# Side-chain changes in a minibinder against an HTH cro/C1-type protein

The starting design is a 76-residue minibinder that rests its first and third helices against a bacterial HTH cro/C1-type domain-containing protein. Every structure and effect described here comes from computation, not measurement.

Target sequence: MMKKLKNIHPGEILEEEFLKPLNITAYRLAKETQLDQTRISEIIHKKRRITADTALRLARFFGNTPQFWLGLQNDFDIEEERLAIDSELKKIHQLRVI

Starting design: MTLEEYRERFRKLIEMTMMAQTAEDFAITKRELKALKKGVQERTKAEPDRDASRLYRFVNVLENWFNEKEAKFLAQ

A model of the two together, with the target as the first chain:
Amino acid sequence: MMKKLKNIHPGEILEEEFLKPLNITAYRLAKETQLDQTRISEIIHKKRRITADTALRLARFFGNTPQFWLGLQNDFDIEEERLAIDSELKKIHQLRVI
Amino acid sequence: MTLEEYRERFRKLIEMTMMAQTAEDFAITKRELKALKKGVQERTKAEPDRDASRLYRFVNVLENWFNEKEAKFLAQ
């Protein structure tokens, strides 16, 4: 039986797939990206979303794209909200188009 | 393939892309990316559900990153 795909906060990807394998501390990341260490810590602990400003800074530092970080954040936000408002969404009828 | 197996392959692909430095690294990573993308496309056709949509978005995010990194490598 397949397990349902668990929603993954981009902070988990940042910590587990970038910081840990590269042996980079949150302190160093904050210094190198010119972000507040509190902001970094909150993202890692899933308390703060990644904004466009943060995404640009992370992308510059890691050599990926801001769309990488924003895409992960968008996917997380959509799934979280869908679970919360599914019944309300069912009341919205699709616009009829040609 | 199970959803957990997709998750493991995504994690591995992230590591491979992050660590890629040589032409061989990029070739191996590209093969894995293509295989994973094909698997997600097949999964989406067979079961077009919410999980398939999330896998699809995730593989597109990784593909865009890989393509950008490969382009920079080739321009050296």

On binder helix 1, L3 touches target L5, R7 and R11 form salt bridges with target E12 and E17, and I14 and M18 cover target F18. On helix 3, R57 pairs with target D75, F58 lies on target L72, and V61, L62 and W65 gather around target F68. Each mutant is made from the baseline, the best design so far, and compared with it.

## Contacts near target P21 and the N-terminal loop

In the mutant with M to Q at position 19, the predicted interaction with the target is preserved. Binder M19, on helix 1, only grazes target P21 and L22, and the polar glutamine finds no steady partner. There is apparently little here to lose.

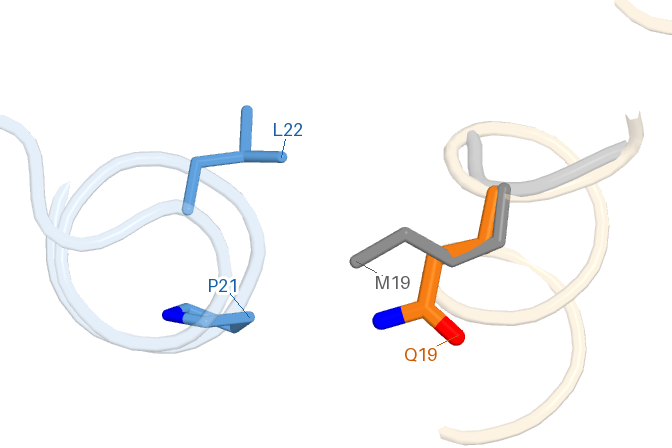
M to Q at position 19, with the old side chain gray, the new one orange, and target P21 and L22 blue. These views use one predicted model apiece and draw its polar contacts as dashes; the description keeps to bonds found in a majority of the models.

With D to I at position 51, modelled binding is about equal to the baseline's. This helix 3 aspartate brushes target L5, while isoleucine makes no lasting contact, so its hydrophobic surface seems to go unused.

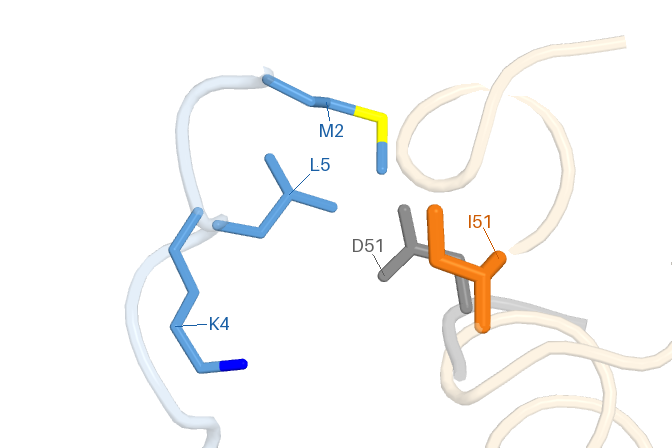
D to I at position 51, with target M2, K4 and L5.

Swapped into the baseline, D to F at position 51 barely alters predicted binding. The larger ring does settle against target L5, but the added packing brings no evident benefit.

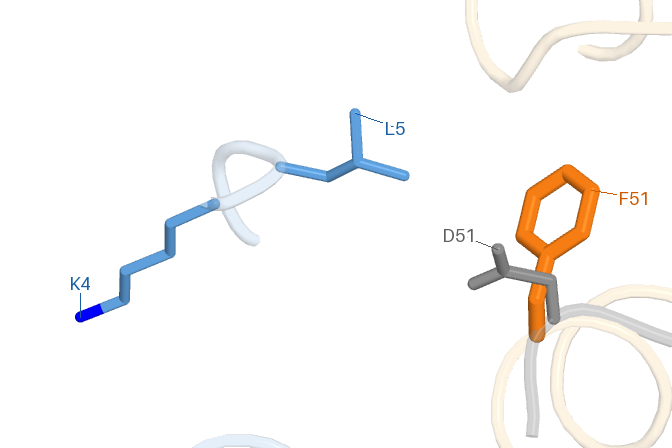
D to F at position 51, with target K4 and L5.

Changing R to I at position 54 keeps expected affinity about the same. On helix 3, the arginine lightly touches target L5, K6, N7, D75 and E79. Isoleucine packs against target L5 and I8 instead, apparently an even trade.

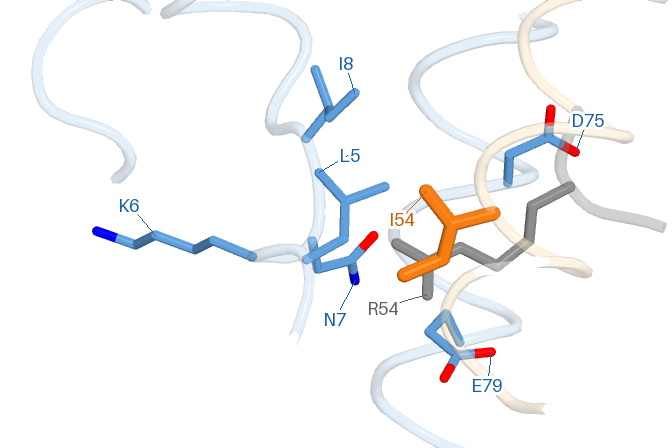
R to I at position 54, with target L5, N7, I8, D75 and E79.

For L to Y at position 3, the computed effect on binding is negligible. Both side chains lie against target L5 from the start of helix 1, suggesting that either supplies enough nonpolar surface.

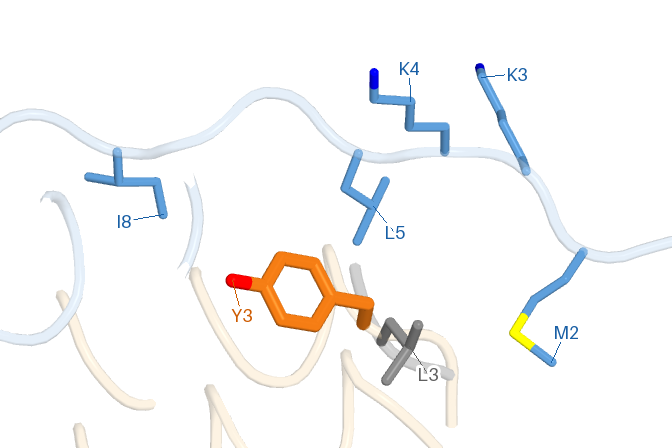
L to Y at position 3, with target K4, L5 and I8.

In the mutant with R to K at position 54, the predicted interaction holds steady. Lysine keeps the positive charge and replaces arginine's glancing contacts with packing on target L5 and a hydrogen bond to target N7. The starting design remains the baseline.

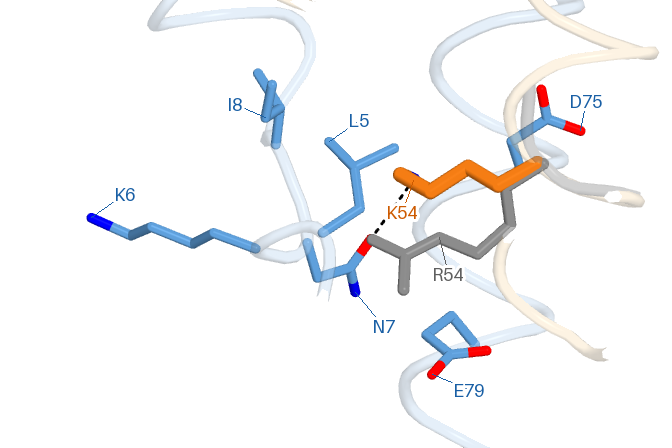
R to K at position 54, with target L5, N7, D75 and E79.

## The patch at target F18 and L22

With M to L at position 18, modelled binding is far better than the baseline's. Both residues pack from helix 1 against target F18 and L22, so the branched, less flexible leucine may simply fit this hydrophobic patch better. Elsewhere, binder I14 gains target F68, binder R11 reaches target I13, and binder E4 hydrogen-bonds to the backbone of target K6. This mutant becomes the baseline.

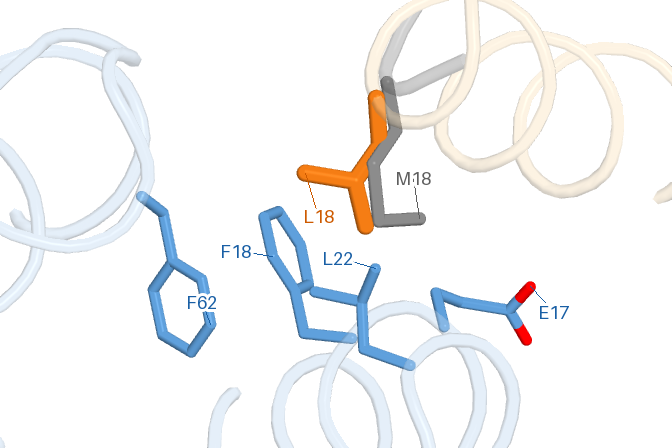
M to L at position 18, with target E17, F18, L22 and F62.

## Between target N7 and E79

Swapped into this baseline, R to D at position 54 severely impairs predicted binding. With binder L18 present, R54 is more engaged, hydrogen-bonding to target N7 and forming salt bridges with target D75 and E79. Aspartate probably repels those two carboxylates, though the mutant cannot be placed reliably enough to read its contacts.

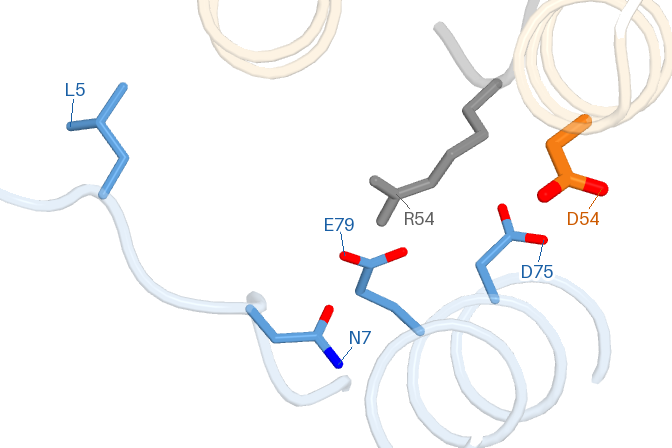
R to D at position 54, with target L5, N7, D75 and E79.

Changing R to K at position 54 on this baseline sharply lowers expected affinity. Lysine rests on target L5, without the bond to target N7 or either salt bridge. Charge alone seems insufficient, and a change tolerated in the starting design becomes costly, presumably because arginine now has more to lose.

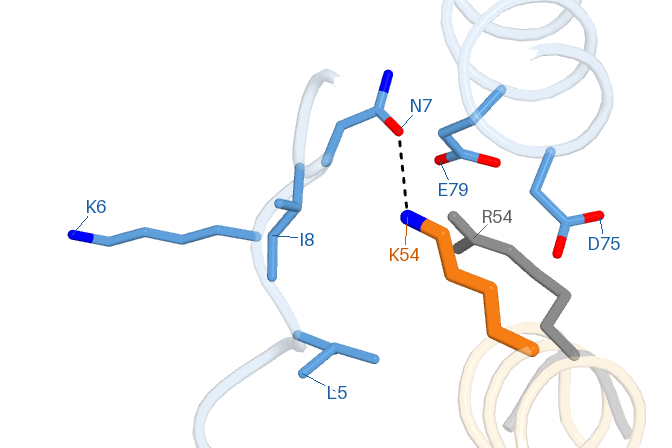
R to K at position 54, with target L5, N7, D75 and E79.

For D to Q at position 51, the computed effect on binding is minimal. The aspartate now hydrogen-bonds to the backbone of target L5 but sits near the like charge of target E79. Glutamine bonds to E79 instead and lies against target K4 and L5, so gains and losses may cancel. The baseline keeps D51.

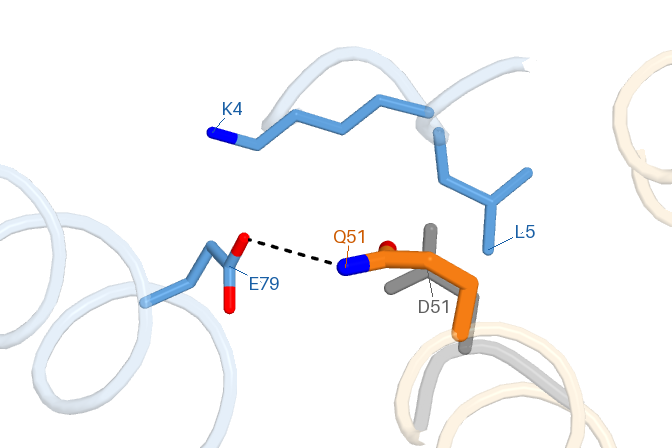
D to Q at position 51, with target K4, L5 and E79.

## Target E17 to L22 and the N7 site

In the mutant with L to W at position 18, the predicted interaction is greatly weakened. Tryptophan keeps target L22 but exchanges target F18 for P21, and two binder hydrogen bonds to the backbone of target K6 disappear. The indole is probably too bulky for the space leucine fills.

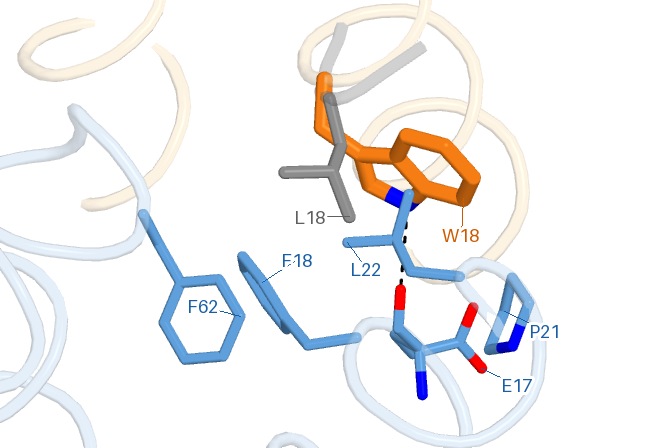
L to W at position 18, with target F18, P21 and L22.

With E to R at position 15, modelled binding is better than the baseline's. The helix 1 glutamate sits close to target E17, another negative charge. Arginine forms a salt bridge with it while still touching target P21, which plausibly turns repulsion into attraction. The change is carried forward.

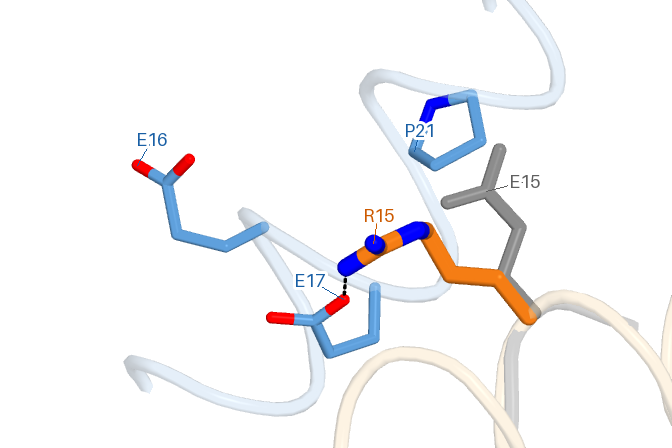
E to R at position 15, with target E16, E17 and P21.

Swapped into the new baseline, R to Y at position 54 strongly impairs predicted binding. Tyrosine lies against target I8, the links to target N7, D75 and E79 are lost, and the binder shifts on the target. A neutral ring apparently cannot replace this polar network.

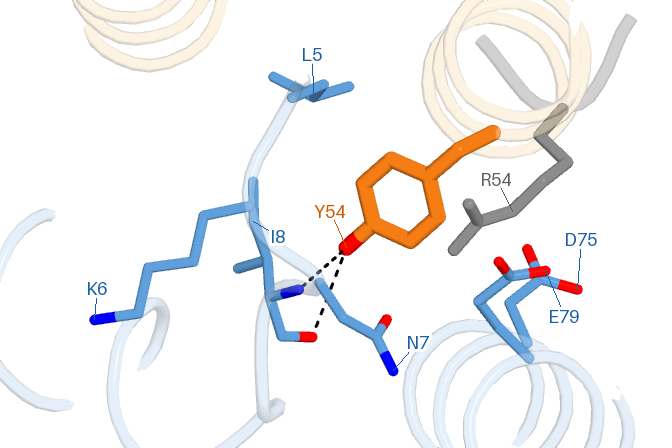
R to Y at position 54, with target N7, I8, D75 and E79.

Changing L to W at position 18, now alongside binder R15, greatly lowers expected affinity. Tryptophan touches target L22 and hydrogen-bonds to the backbone of target E17, but again gives up target F18. Both tryptophan mutants thus suggest that packing on F18 matters.

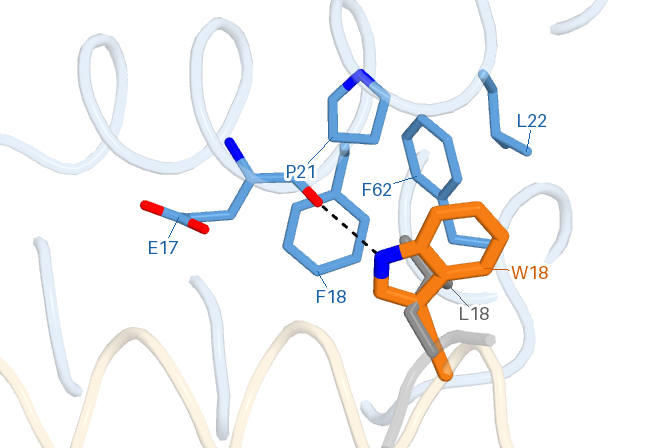
L to W at position 18, with target E17, F18 and L22.

## The target helix from Q67 to D75

For R to Y at position 57, the computed effect on binding is negligible. The helix 3 arginine loses its salt bridge to target D75, and tyrosine makes no stable contact in return. That bridge appears dispensable, though the baseline retains R57.

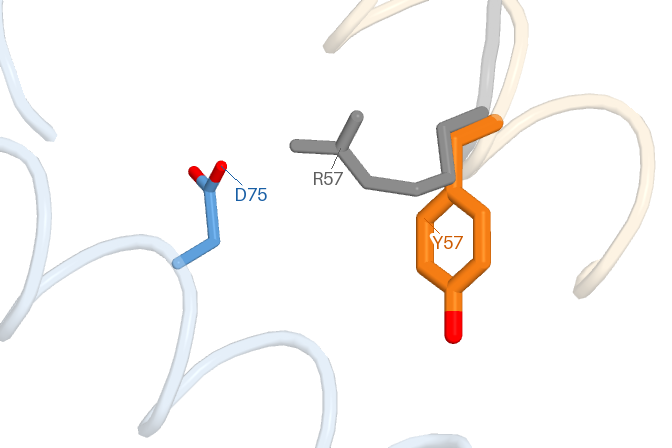
R to Y at position 57, with target D75.

In the mutant with V to Y at position 61, the predicted interaction is strengthened. From helix 3, valine reaches only target F68, whereas tyrosine also covers target G71. Glycine has no side chain, which probably leaves room for a flat ring against the helix. The gain comes despite binder R54 losing its salt bridge to target E79, and this mutant becomes the baseline.

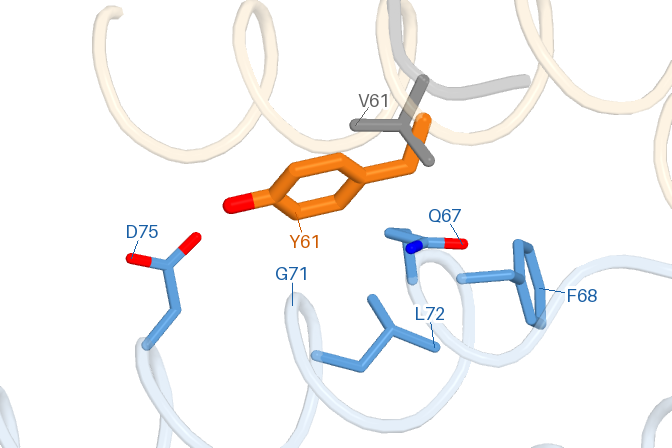
V to Y at position 61, with target Q67, F68, G71 and L72.

## The binder loop near target M2

With D to Y at position 49, modelled binding is worse than the baseline's. Neither residue holds a target contact from this loop. Binder L3 and R50 lose their packing on target L5 and E79 respectively, but the contacts offer no direct explanation.

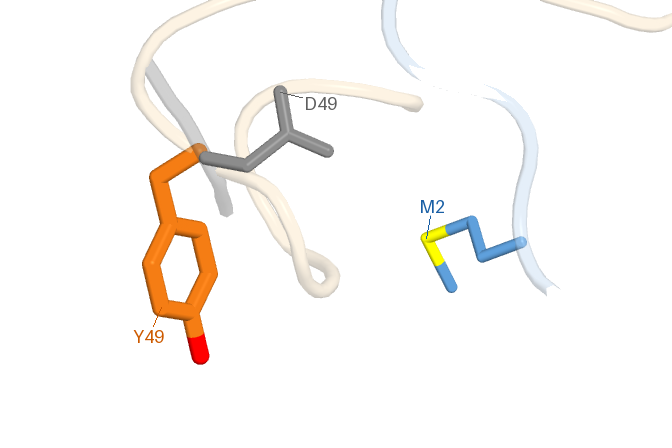
D to Y at position 49, with target M2.

Swapped into the baseline, E to R at position 47 leaves predicted binding about where it is. The loop glutamate has no regular partner, while arginine reaches target M2. This peripheral contact seems to add little, and the change is not kept.

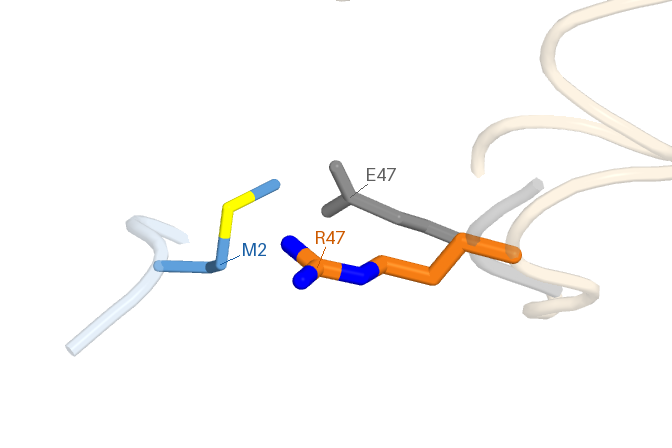
E to R at position 47, with target M2.

## The whole interface

The best design combines M to L at position 18, E to R at position 15 and V to Y at position 61. It is predicted to bind far better than the start, and its interface is modelled with confidence.

Final design: MTLEEYRERFRKLIRMTLMAQTAEDFAITKRELKALKKGVQERTKAEPDRDASRLYRFVNYLENWFNEKEAKFLAQ

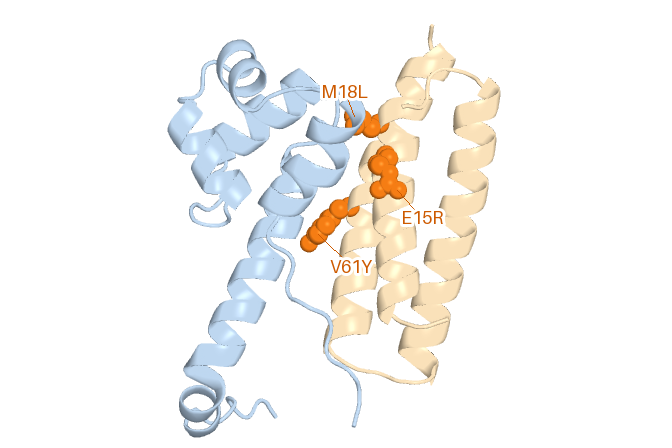
The final complex, with the target pale blue, the binder pale orange, and side chains that differ from the start as orange spheres.

The predictions favor a hydrophobic center with side chains sized to the surface: leucine at binder position 18 against target F18 and L22, and tyrosine at 61 across target F68 and G71. Binder I14, F58 and W65 complete this surface, although no mutant tests them.

Around that center, they favor arginine at binder position 15, joining binder R11 at target E17, and arginine at 54, reaching target N7 and E79. Binder positions 3, 19, 47, 51 and 57 tolerate the changes tried without benefiting. The predictions argue against tryptophan at 18, glutamate at 15, tyrosine at 49 and, once binder L18 is present, aspartate, lysine or tyrosine at 54.